# Substitutions in an antibody Fv against a Vibrio ComF family protein

The binder covered a largely helical surface of a ComF family protein from an unclassified Vibrio. Aromatic and other nonpolar side chains lay along the helices, among lysines and glutamines, and a neighbouring loop presented an arginine. All structures and binding effects described here were computed rather than measured.

Target sequence: MSHESRLCGQCLKSPPPWHTMQCVGDYRYPLSLFIQKIKQQRQFWLLPPFIKMLQQHVPKPAPVLISVPMVWYQELWRGFNLSEMMAQQLSAACPDSQVQQQVFKKHLNTPKQKSLDRKSRQKNVRRAFSLQQAPHAKHVAIIDDVVTTGATVKHLSELLLEVGVEKIDIYCLCRTPN

Starting Fv: VH: QVQLVQSGAEVKKPGSSVKVSCKASGGTFSYYIYSWVRQAPGQGLEWMGSILPGYDDTNYAQKFQGRVTITADESTSTAYMELSSLRSEDTAVYYCARFDYWGFEHWGQGTLVTVSS VL: DIQMTQSPSSVSASVGDRVTITCRASQGVLFFLNWYQQKPGKAPKLLIYAADYLESGVPSRFSGSGSGTDFTLTISSLQPEDFATYYCQQIFNGMTFGQGTKVEIK

Co-folded model of the target and the binder:
Amino acid sequence: MSHESRLCGQCLKSPPPWHTMQCVGDYRYPLSLFIQKIKQQRQFWLLPPFIKMLQQHVPKPAPVLISVPMVWYQELWRGFNLSEMMAQQLSAACPDSQVQQQVFKKHLNTPKQKSLDRKSRQKNVRRAFSLQQAPHAKHVAIIDDVVTTGATVKHLSELLLEVGVEKIDIYCLCRTPN
Amino acid sequence: QVQLVQSGAEVKKPGSSVKVSCKASGGTFSYYIYSWVRQAPGQGLEWMGSILPGYDDTNYAQKFQGRVTITADESTSTAYMELSSLRSEDTAVYYCARFDYWGFEHWGQGTLVTVSS
Amino acid sequence: DIQMTQSPSSVSASVGDRVTITCRASQGVLFFLNWYQQKPGKAPKLLIYAADYLESGVPSRFSGSGSGTDFTLTISSLQPEDFATYYCQQIFNGMTFGQGTKVEIK
Repeated sequence: MSHESRLCGQCLKSPPPWHTMQCVGDYRYPLSLFIQKIKQQRQFWLLPPFIKMLQQHVPKPAPVLISVPMVWYQELWRGFNLSEMMAQQLSAACPDSQVQQQVFKKHLNTPKQKSLDRKSRQKNVRRAFSLQQAPHAKHVAIIDDVVTTGATVKHLSELLLEVGVEKIDIYCLCRTPN
Repeated sequence: QVQLVQSGAEVKKPGSSVKVSCKASGGTFSYYIYSWVRQAPGQGLEWMGSILPGYDDTNYAQKFQGRVTITADESTSTAYMELSSLRSEDTAVYYCARFDYWGFEHWGQGTLVTVSS
Repeated sequence: DIQMTQSPSSVSASVGDRVTITCRASQGVLFFLNWYQQKPGKAPKLLIYAADYLESGVPSRFSGSGSGTDFTLTISSLQPEDFATYYCQQIFNGMTFGQGTKVEIK
């Protein structure tokens, strides 16, 4: 597991709005295989071991846990959100941490946009979410399964800061290397 | 304290269906994984399928795909397993079990289902 | 499906003996392998998870080892309450149990 303790040159110019980031590991074999098995093959019993690993590095999670809302219609049709499963299982294991529903809403339903319009794709990601209600606490965690560029969690963190949240953690299974 | 209490023994005819219940107490129901494992007389353990009740998300062993339906009722904290088109080789003790973080830590008492003409 | 084959199918042993049970997977399962104990008329009990971690409350005379395709459960000094049937289980792809190994009093 890693902490948000390393700053890259890009981070020094524009520091992230979150305060810490904790994950189980990098998005590579074998973690990448297990994420795919959970999402594509519905082998959801593979998730609890990784939640336990995350909990060992975050023994006292934030009092309010907020999952990244659904990003694709396919996941809506399947009836599950891995980030929400993570949040619920972490809350079940940690009674002082509760999942708060309906904090974020996802507006965009475009999993595929043509690559010819990269600027529109960037704008669409930043406009994809809105805040539906304020969190019940000033210390919150955003739960995501995989953090790549961090763009999603950055945007969600900015929304939370606008409504007076004071401390933001990011908990994820993995992040891309670098 | 987690407890899983199953419905009572059943005698069924070939071709019919059986539905076994598993009531959970002593913890959060909706976000733990509940599974059904059977054991024929003198035989080993056989996983049939699992459900994550909060998401109504199921996974079935290939052998039982099409014959087994696993459901859950969050309001009563009860998981169900229904097996259709029963045959004599389906005679077994049927267990429900809760998957906590690496394996099945909590098991029901078992339900004997006897299929005979 | 991943097939799990246990050896031996049974073993006769005396109190104090060292008992070794093996489990072989038809495909690699990394360390996603559990061991259960079952006594007659009772539900199984989790002993070992993730190949070599003892479940809470399990005596230290039990140990697990292995990875990939070959796994071992060892009881270092058999006690009277250890006479039971033991099952391995992989959870890497689906969930598959071995056929069981019965440990009997000699």

Binder residues carry the prefix VH or VL and are numbered sequentially along each chain; unprefixed residues belong to the target. At the start, VH lay over F44, P48, K52 and M85, VL lay over F34, K37 and Q43, and both chains met W45.

## VL L30T

The model indicated that VL L30T greatly weakened the interface. In the parent (the best design so far), this CDR-L1 leucine rested against F34. The mutant could not be placed reliably on the target, so its contacts were unknown. Threonine, shorter and more polar, may have covered the ring poorly.

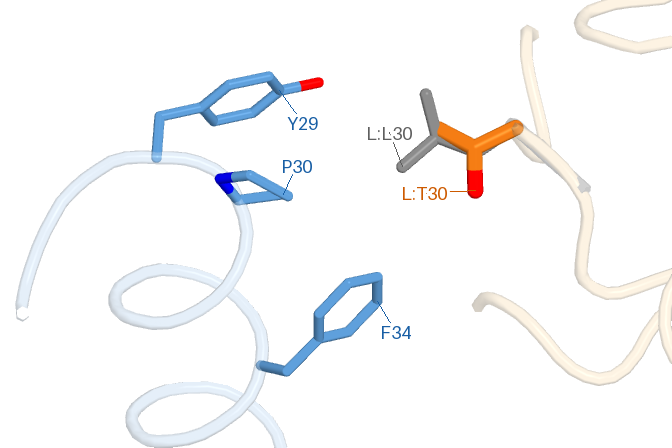
VL L30T overlaid on the parent's pose near Y29, P30 and F34, with the old side chain gray, the new one orange and target residues blue. Here and below, any dashes link polar atoms that lie close in one sampled model; the text counts only contacts that most of the models share.

## VH F99I

VH F99I probably left the Fv binding much less tightly, according to the prediction. The CDR-H3 phenylalanine had lain against W45 and P48, and the mutant gave no trustworthy complex. Isoleucine is also hydrophobic, so side-chain shape may have mattered in this parent.

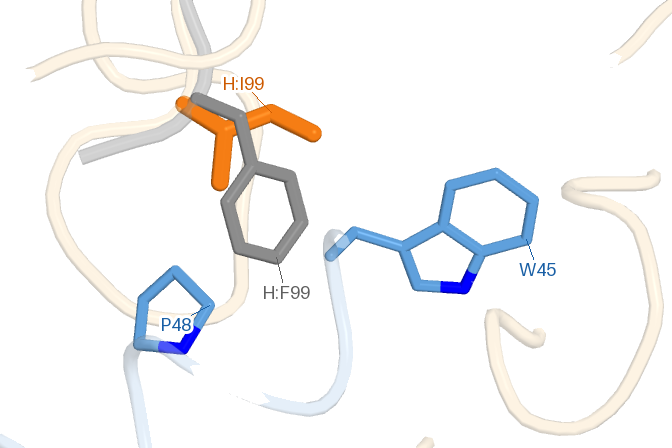
VH F99I overlaid on the parent's pose beside W45 and P48.

## VH W102V

Against the parent, VH W102V was predicted to make a poorer binder. The CDR-H3 tryptophan had contacted P49, and proline rings often stack well on aromatic faces. Valine offers no such face, a plausible cause of the loss, although the mutant's placement was uncertain.

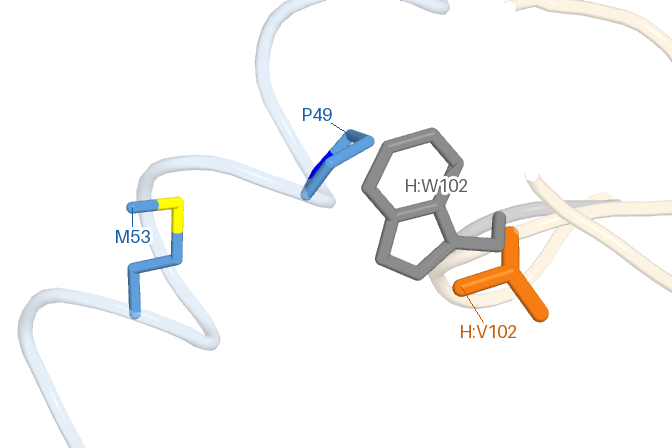
VH W102V with P49 and M53.

## VL G94P

In the model, VL G94P weakened the interface severely. The backbone of this CDR-L3 glycine had formed a hydrogen bond with Q43; no dependable arrangement emerged for the mutant. Proline lacks an amide hydrogen and restricts backbone angles, and either property could have disrupted that bond.

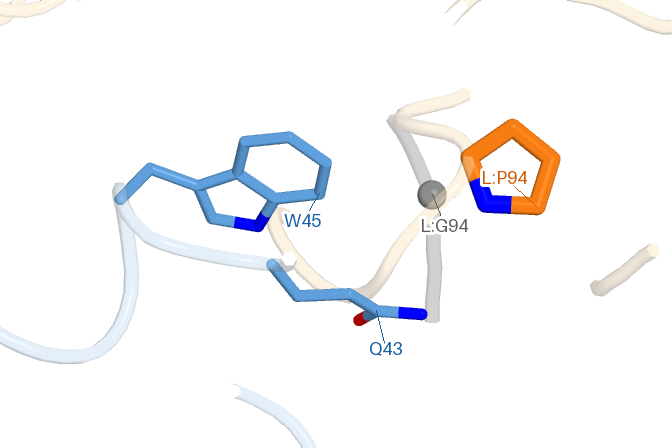
VL G94P overlaid on the parent's pose near Q43 and W45.

## VH Y101Q

With VH Y101Q, the Fv was expected to bind more tightly, and this mutant became the parent. The CDR-H3 glutamine lay against K52, as the tyrosine had, while VL N93 gained a hydrogen bond to K37 elsewhere. A flexible amide may have suited the lysine better than a bulky ring, but the local contacts did not settle the cause.

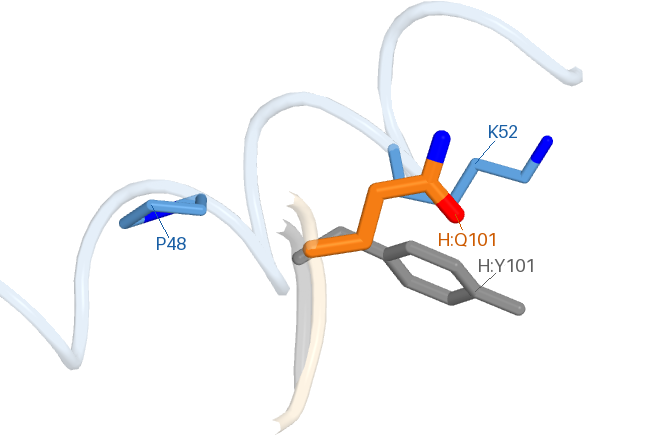
VH Y101Q with P48 and K52.

## VL L30R

Compared with the new parent, VL L30R was predicted to give a far poorer binder. Leucine had supplied a nonpolar contact with F34, whereas the arginine mutant had no well-defined position on the target. Like threonine, arginine perhaps brought too much polarity to this patch.

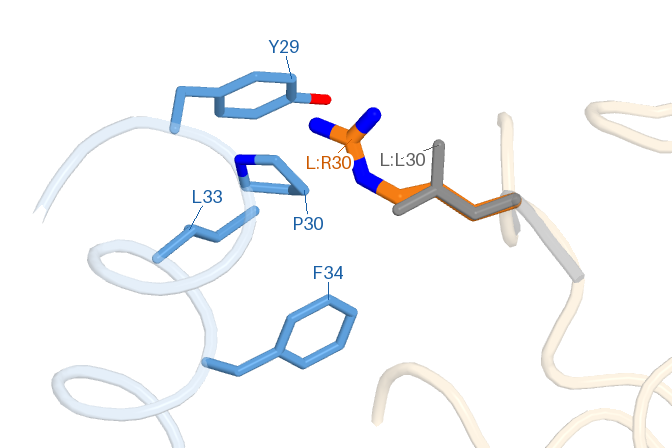
VL L30R overlaid on the parent's pose near Y29, P30, L33 and F34.

## VH F99S

The calculation showed a much weaker interface for VH F99S. A small polar side chain replaced the ring that had met W45 and P48, and the resulting complex was too uncertain to interpret. This parent, like the starting design, may have relied on that packing.

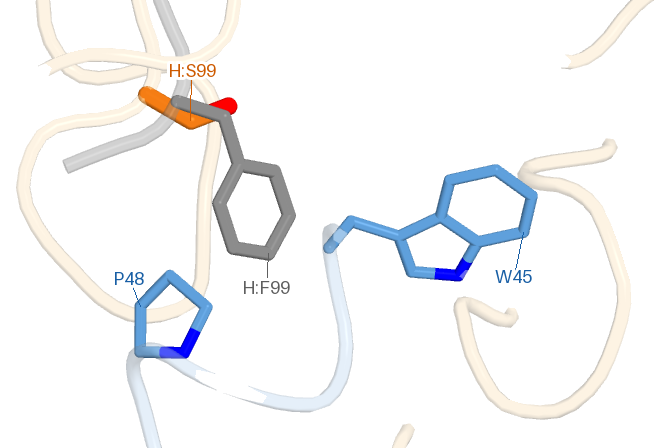
VH F99S overlaid on the parent's pose beside W45 and P48.

## VL M95F

VL M95F was expected to leave the Fv binding far less tightly. The CDR-L3 methionine had contacted W45, as had several VH residues, but the mutant's contacts could not be established. A flexible methionine may have fitted this crowded junction between the chains where a rigid ring could not.

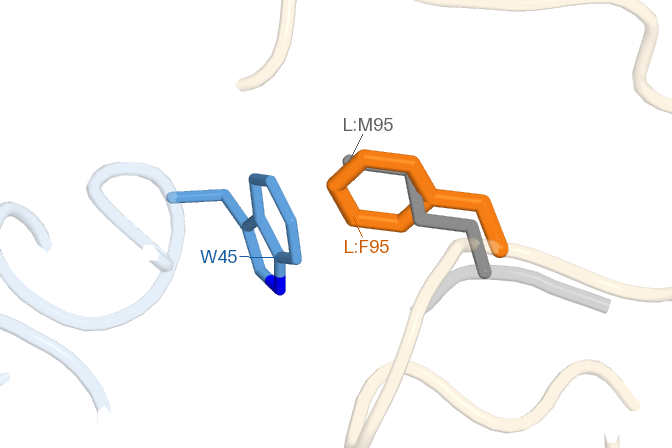
VL M95F with W45.

## VL I91A

Relative to the parent, VL I91A was predicted to be a much poorer binder. The CDR-L3 isoleucine had hydrogen-bonded to W45 through its backbone, and the mutant lacked a reliable placement. Alanine retains those backbone groups, so the contact alone did not explain the loss. The larger side chain may have braced the loop.

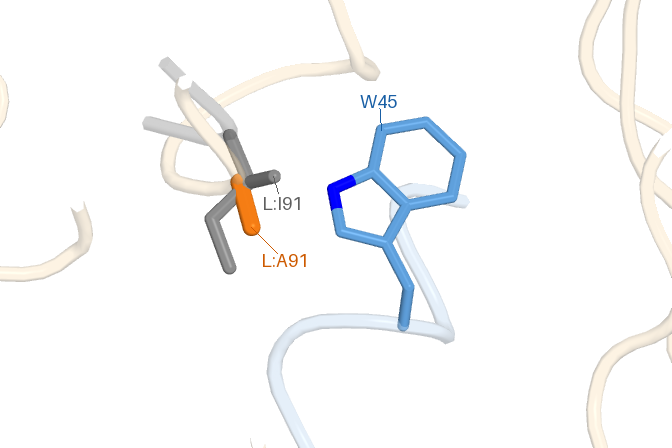
VL I91A overlaid on the parent's pose beside W45.

## VL N93D

The model indicated that VL N93D strengthened the interface, and the substitution was carried forward with VH Y101Q. The CDR-L3 asparagine had hydrogen-bonded to K37 and Q43. Aspartate kept the bond to Q43 and formed a salt bridge with K37. The gain probably came from adding a complementary charge with almost no change in shape.

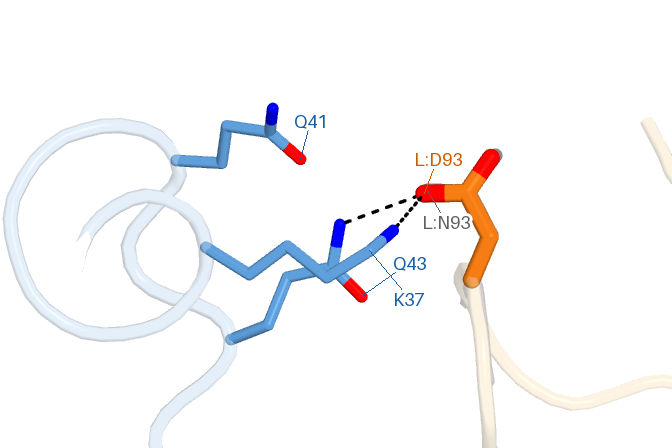
VL N93D with K37, Q41 and Q43.

## VH Y55L

After VH Y55L, predicted binding was about as tight as before, and the parent was retained. The CDR-H2 tyrosine had lain across F80, E84 and M85 and hydrogen-bonded to the M85 backbone. Leucine kept only the packing with F80 and M85, which suggested that the hydrogen bond contributed little.

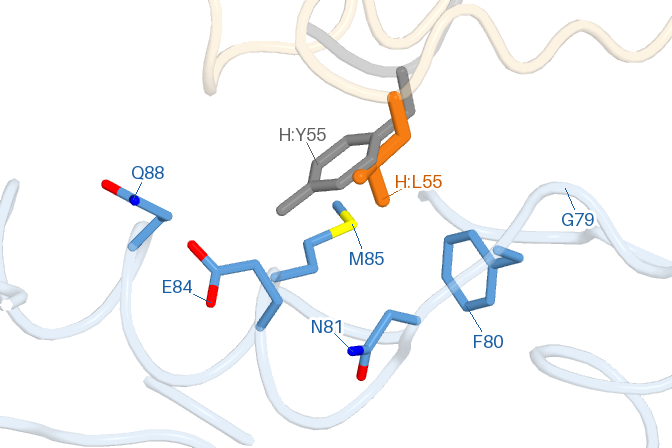
VH Y55L near F80, E84, M85 and Q88.

## VH Y55V

Against the parent, VH Y55V was predicted to leave binding essentially unchanged, and it was not adopted. The shorter valine reached F80 but neither E84 nor M85. The tyrosine's broader contacts therefore seemed dispensable: a residue can touch much of a surface without being needed there.

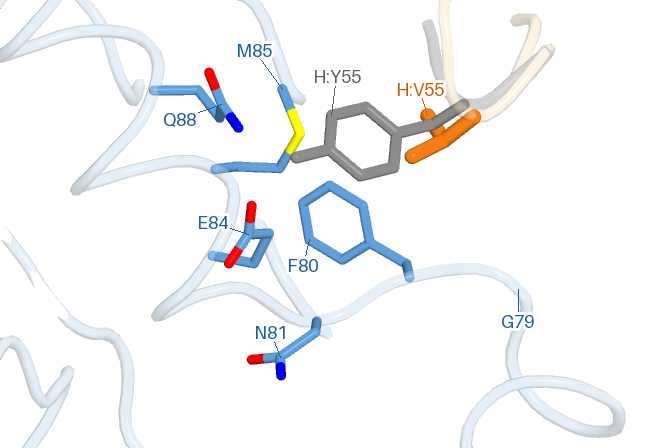
VH Y55V near F80, E84, M85 and Q88.

## VL D93R

According to the model, VL D93R greatly weakened the interface. Aspartate had paired with K37 and hydrogen-bonded to Q43, while the mutant yielded no credible bound structure. Reversing the charge presumably turned attraction to the lysine into repulsion, and arginine's bulk may have added to the cost.

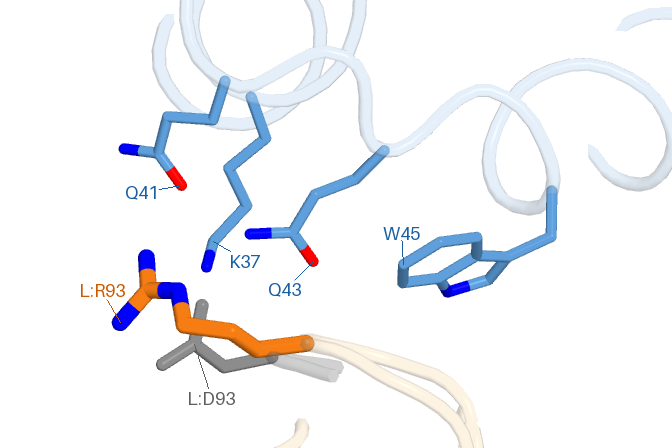
VL D93R overlaid on the parent's pose near K37, Q41, Q43 and W45.

## VL L30H

With VL L30H, the Fv was expected to bind much less tightly. Histidine still met F34, as leucine had, but a hydrogen bond that the parent by then made between VH Q101 and K52 disappeared. These contacts did not readily explain so large a loss. Taken with threonine and arginine, the result suggested that the site preferred a nonpolar partner.

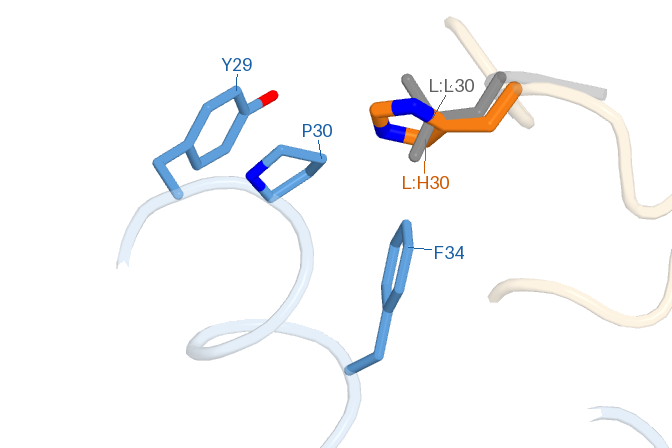
VL L30H with Y29, P30 and F34.

## VH D57L

Compared with the parent, VH D57L was predicted to make a better binder, and this mutant became the new parent. The CDR-H2 aspartate had formed a salt bridge with R42 and touched F44. Leucine gave up the bridge and nestled against R42, F44 and F80, while VH Y55 gained a hydrogen bond to E84. Nonpolar packing beside these rings may have been worth more than an ion pair that had to compete with water.

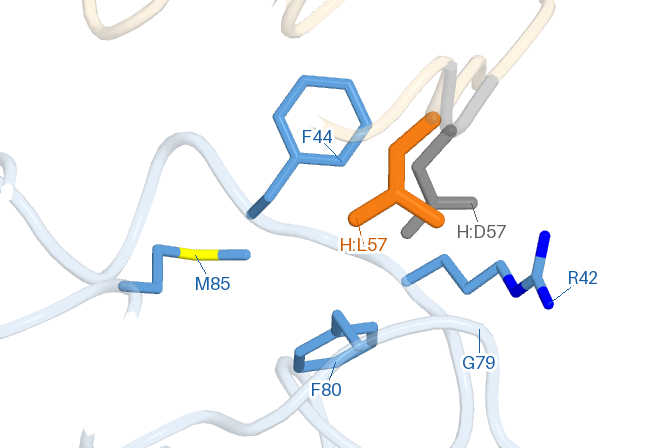
VH D57L near R42, F44, F80 and M85.

## VH F99V

The model found the interface about equally strong with VH F99V, so the parent was kept. Phenylalanine had contacted W45 and P48, whereas valine made no persistent contact with the target. The contacts did not explain why valine was tolerated when isoleucine and serine were not. Those were tested in earlier parents, and the intervening substitutions may have reduced dependence on this position.

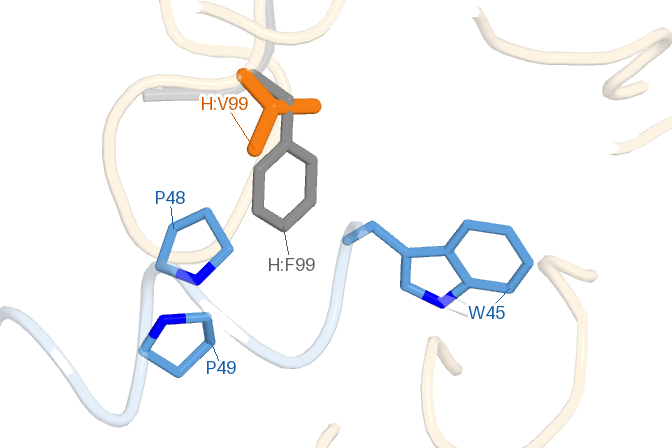
VH F99V with W45, P48 and P49.

## VL D93V

VL D93V was expected to loosen binding and was set aside. Valine only grazed K37 and Q43, without aspartate's salt bridge or hydrogen bond. Elsewhere, the VL F92 backbone gained a hydrogen bond to Q43, and VL F31 lost contact with M53. The missing charge was the likeliest cause, consistent with the asparagine and arginine results.

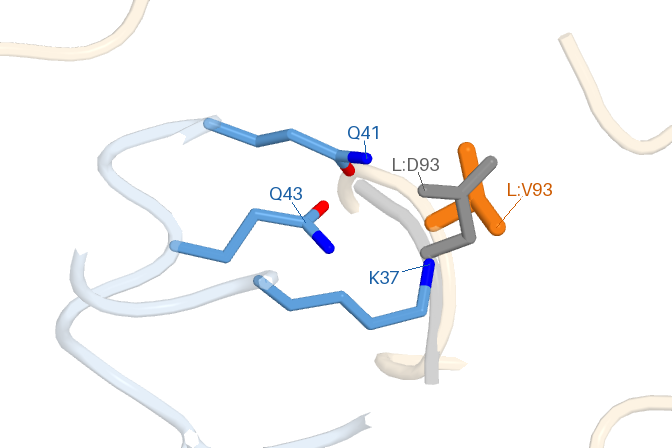
VL D93V with K37, Q41 and Q43.

## The design as a whole

The best design combined VH Y101Q, VL N93D and VH D57L. It was predicted to bind far better than the starting Fv, and its interface was modelled with confidence.

Final Fv: VH: QVQLVQSGAEVKKPGSSVKVSCKASGGTFSYYIYSWVRQAPGQGLEWMGSILPGYDLTNYAQKFQGRVTITADESTSTAYMELSSLRSEDTAVYYCARFDQWGFEHWGQGTLVTVSS VL: DIQMTQSPSSVSASVGDRVTITCRASQGVLFFLNWYQQKPGKAPKLLIYAADYLESGVPSRFSGSGSGTDFTLTISSLQPEDFATYYCQQIFDGMTFGQGTKVEIK

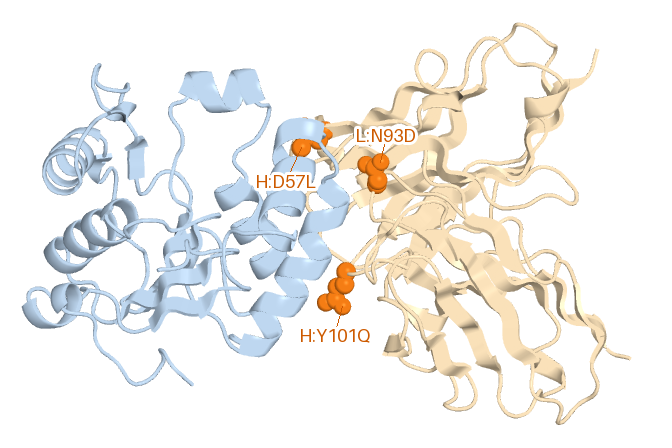
The final complex, with the target pale blue, the binder pale orange and the side chains of VH L57, VH Q101 and VL D93 as orange spheres.

The predictions favored nonpolar side chains against the target's aromatic and proline rings: leucine at VL 30 against F34, leucine at VH 57 against F44 and F80, methionine at VL 95 against W45, and tryptophan at VH 102 against P49 and M53. Beside the lysines they favored polar partners, with aspartate at VL 93 for K37 and glutamine at VH 101 for K52. They also favored retaining VL I91 and VL G94, whose backbones bonded to W45 and Q43, respectively.

VH 55 tolerated smaller hydrophobic residues. Phenylalanine remained the safest choice at VH 99, although valine matched it in the last parent. The changes to avoid, by these predictions, were polar or charged residues at VL 30, loss or reversal of the negative charge at VL 93, proline at VL 94, a rigid ring at VL 95, and smaller side chains at VL 91 or VH 102.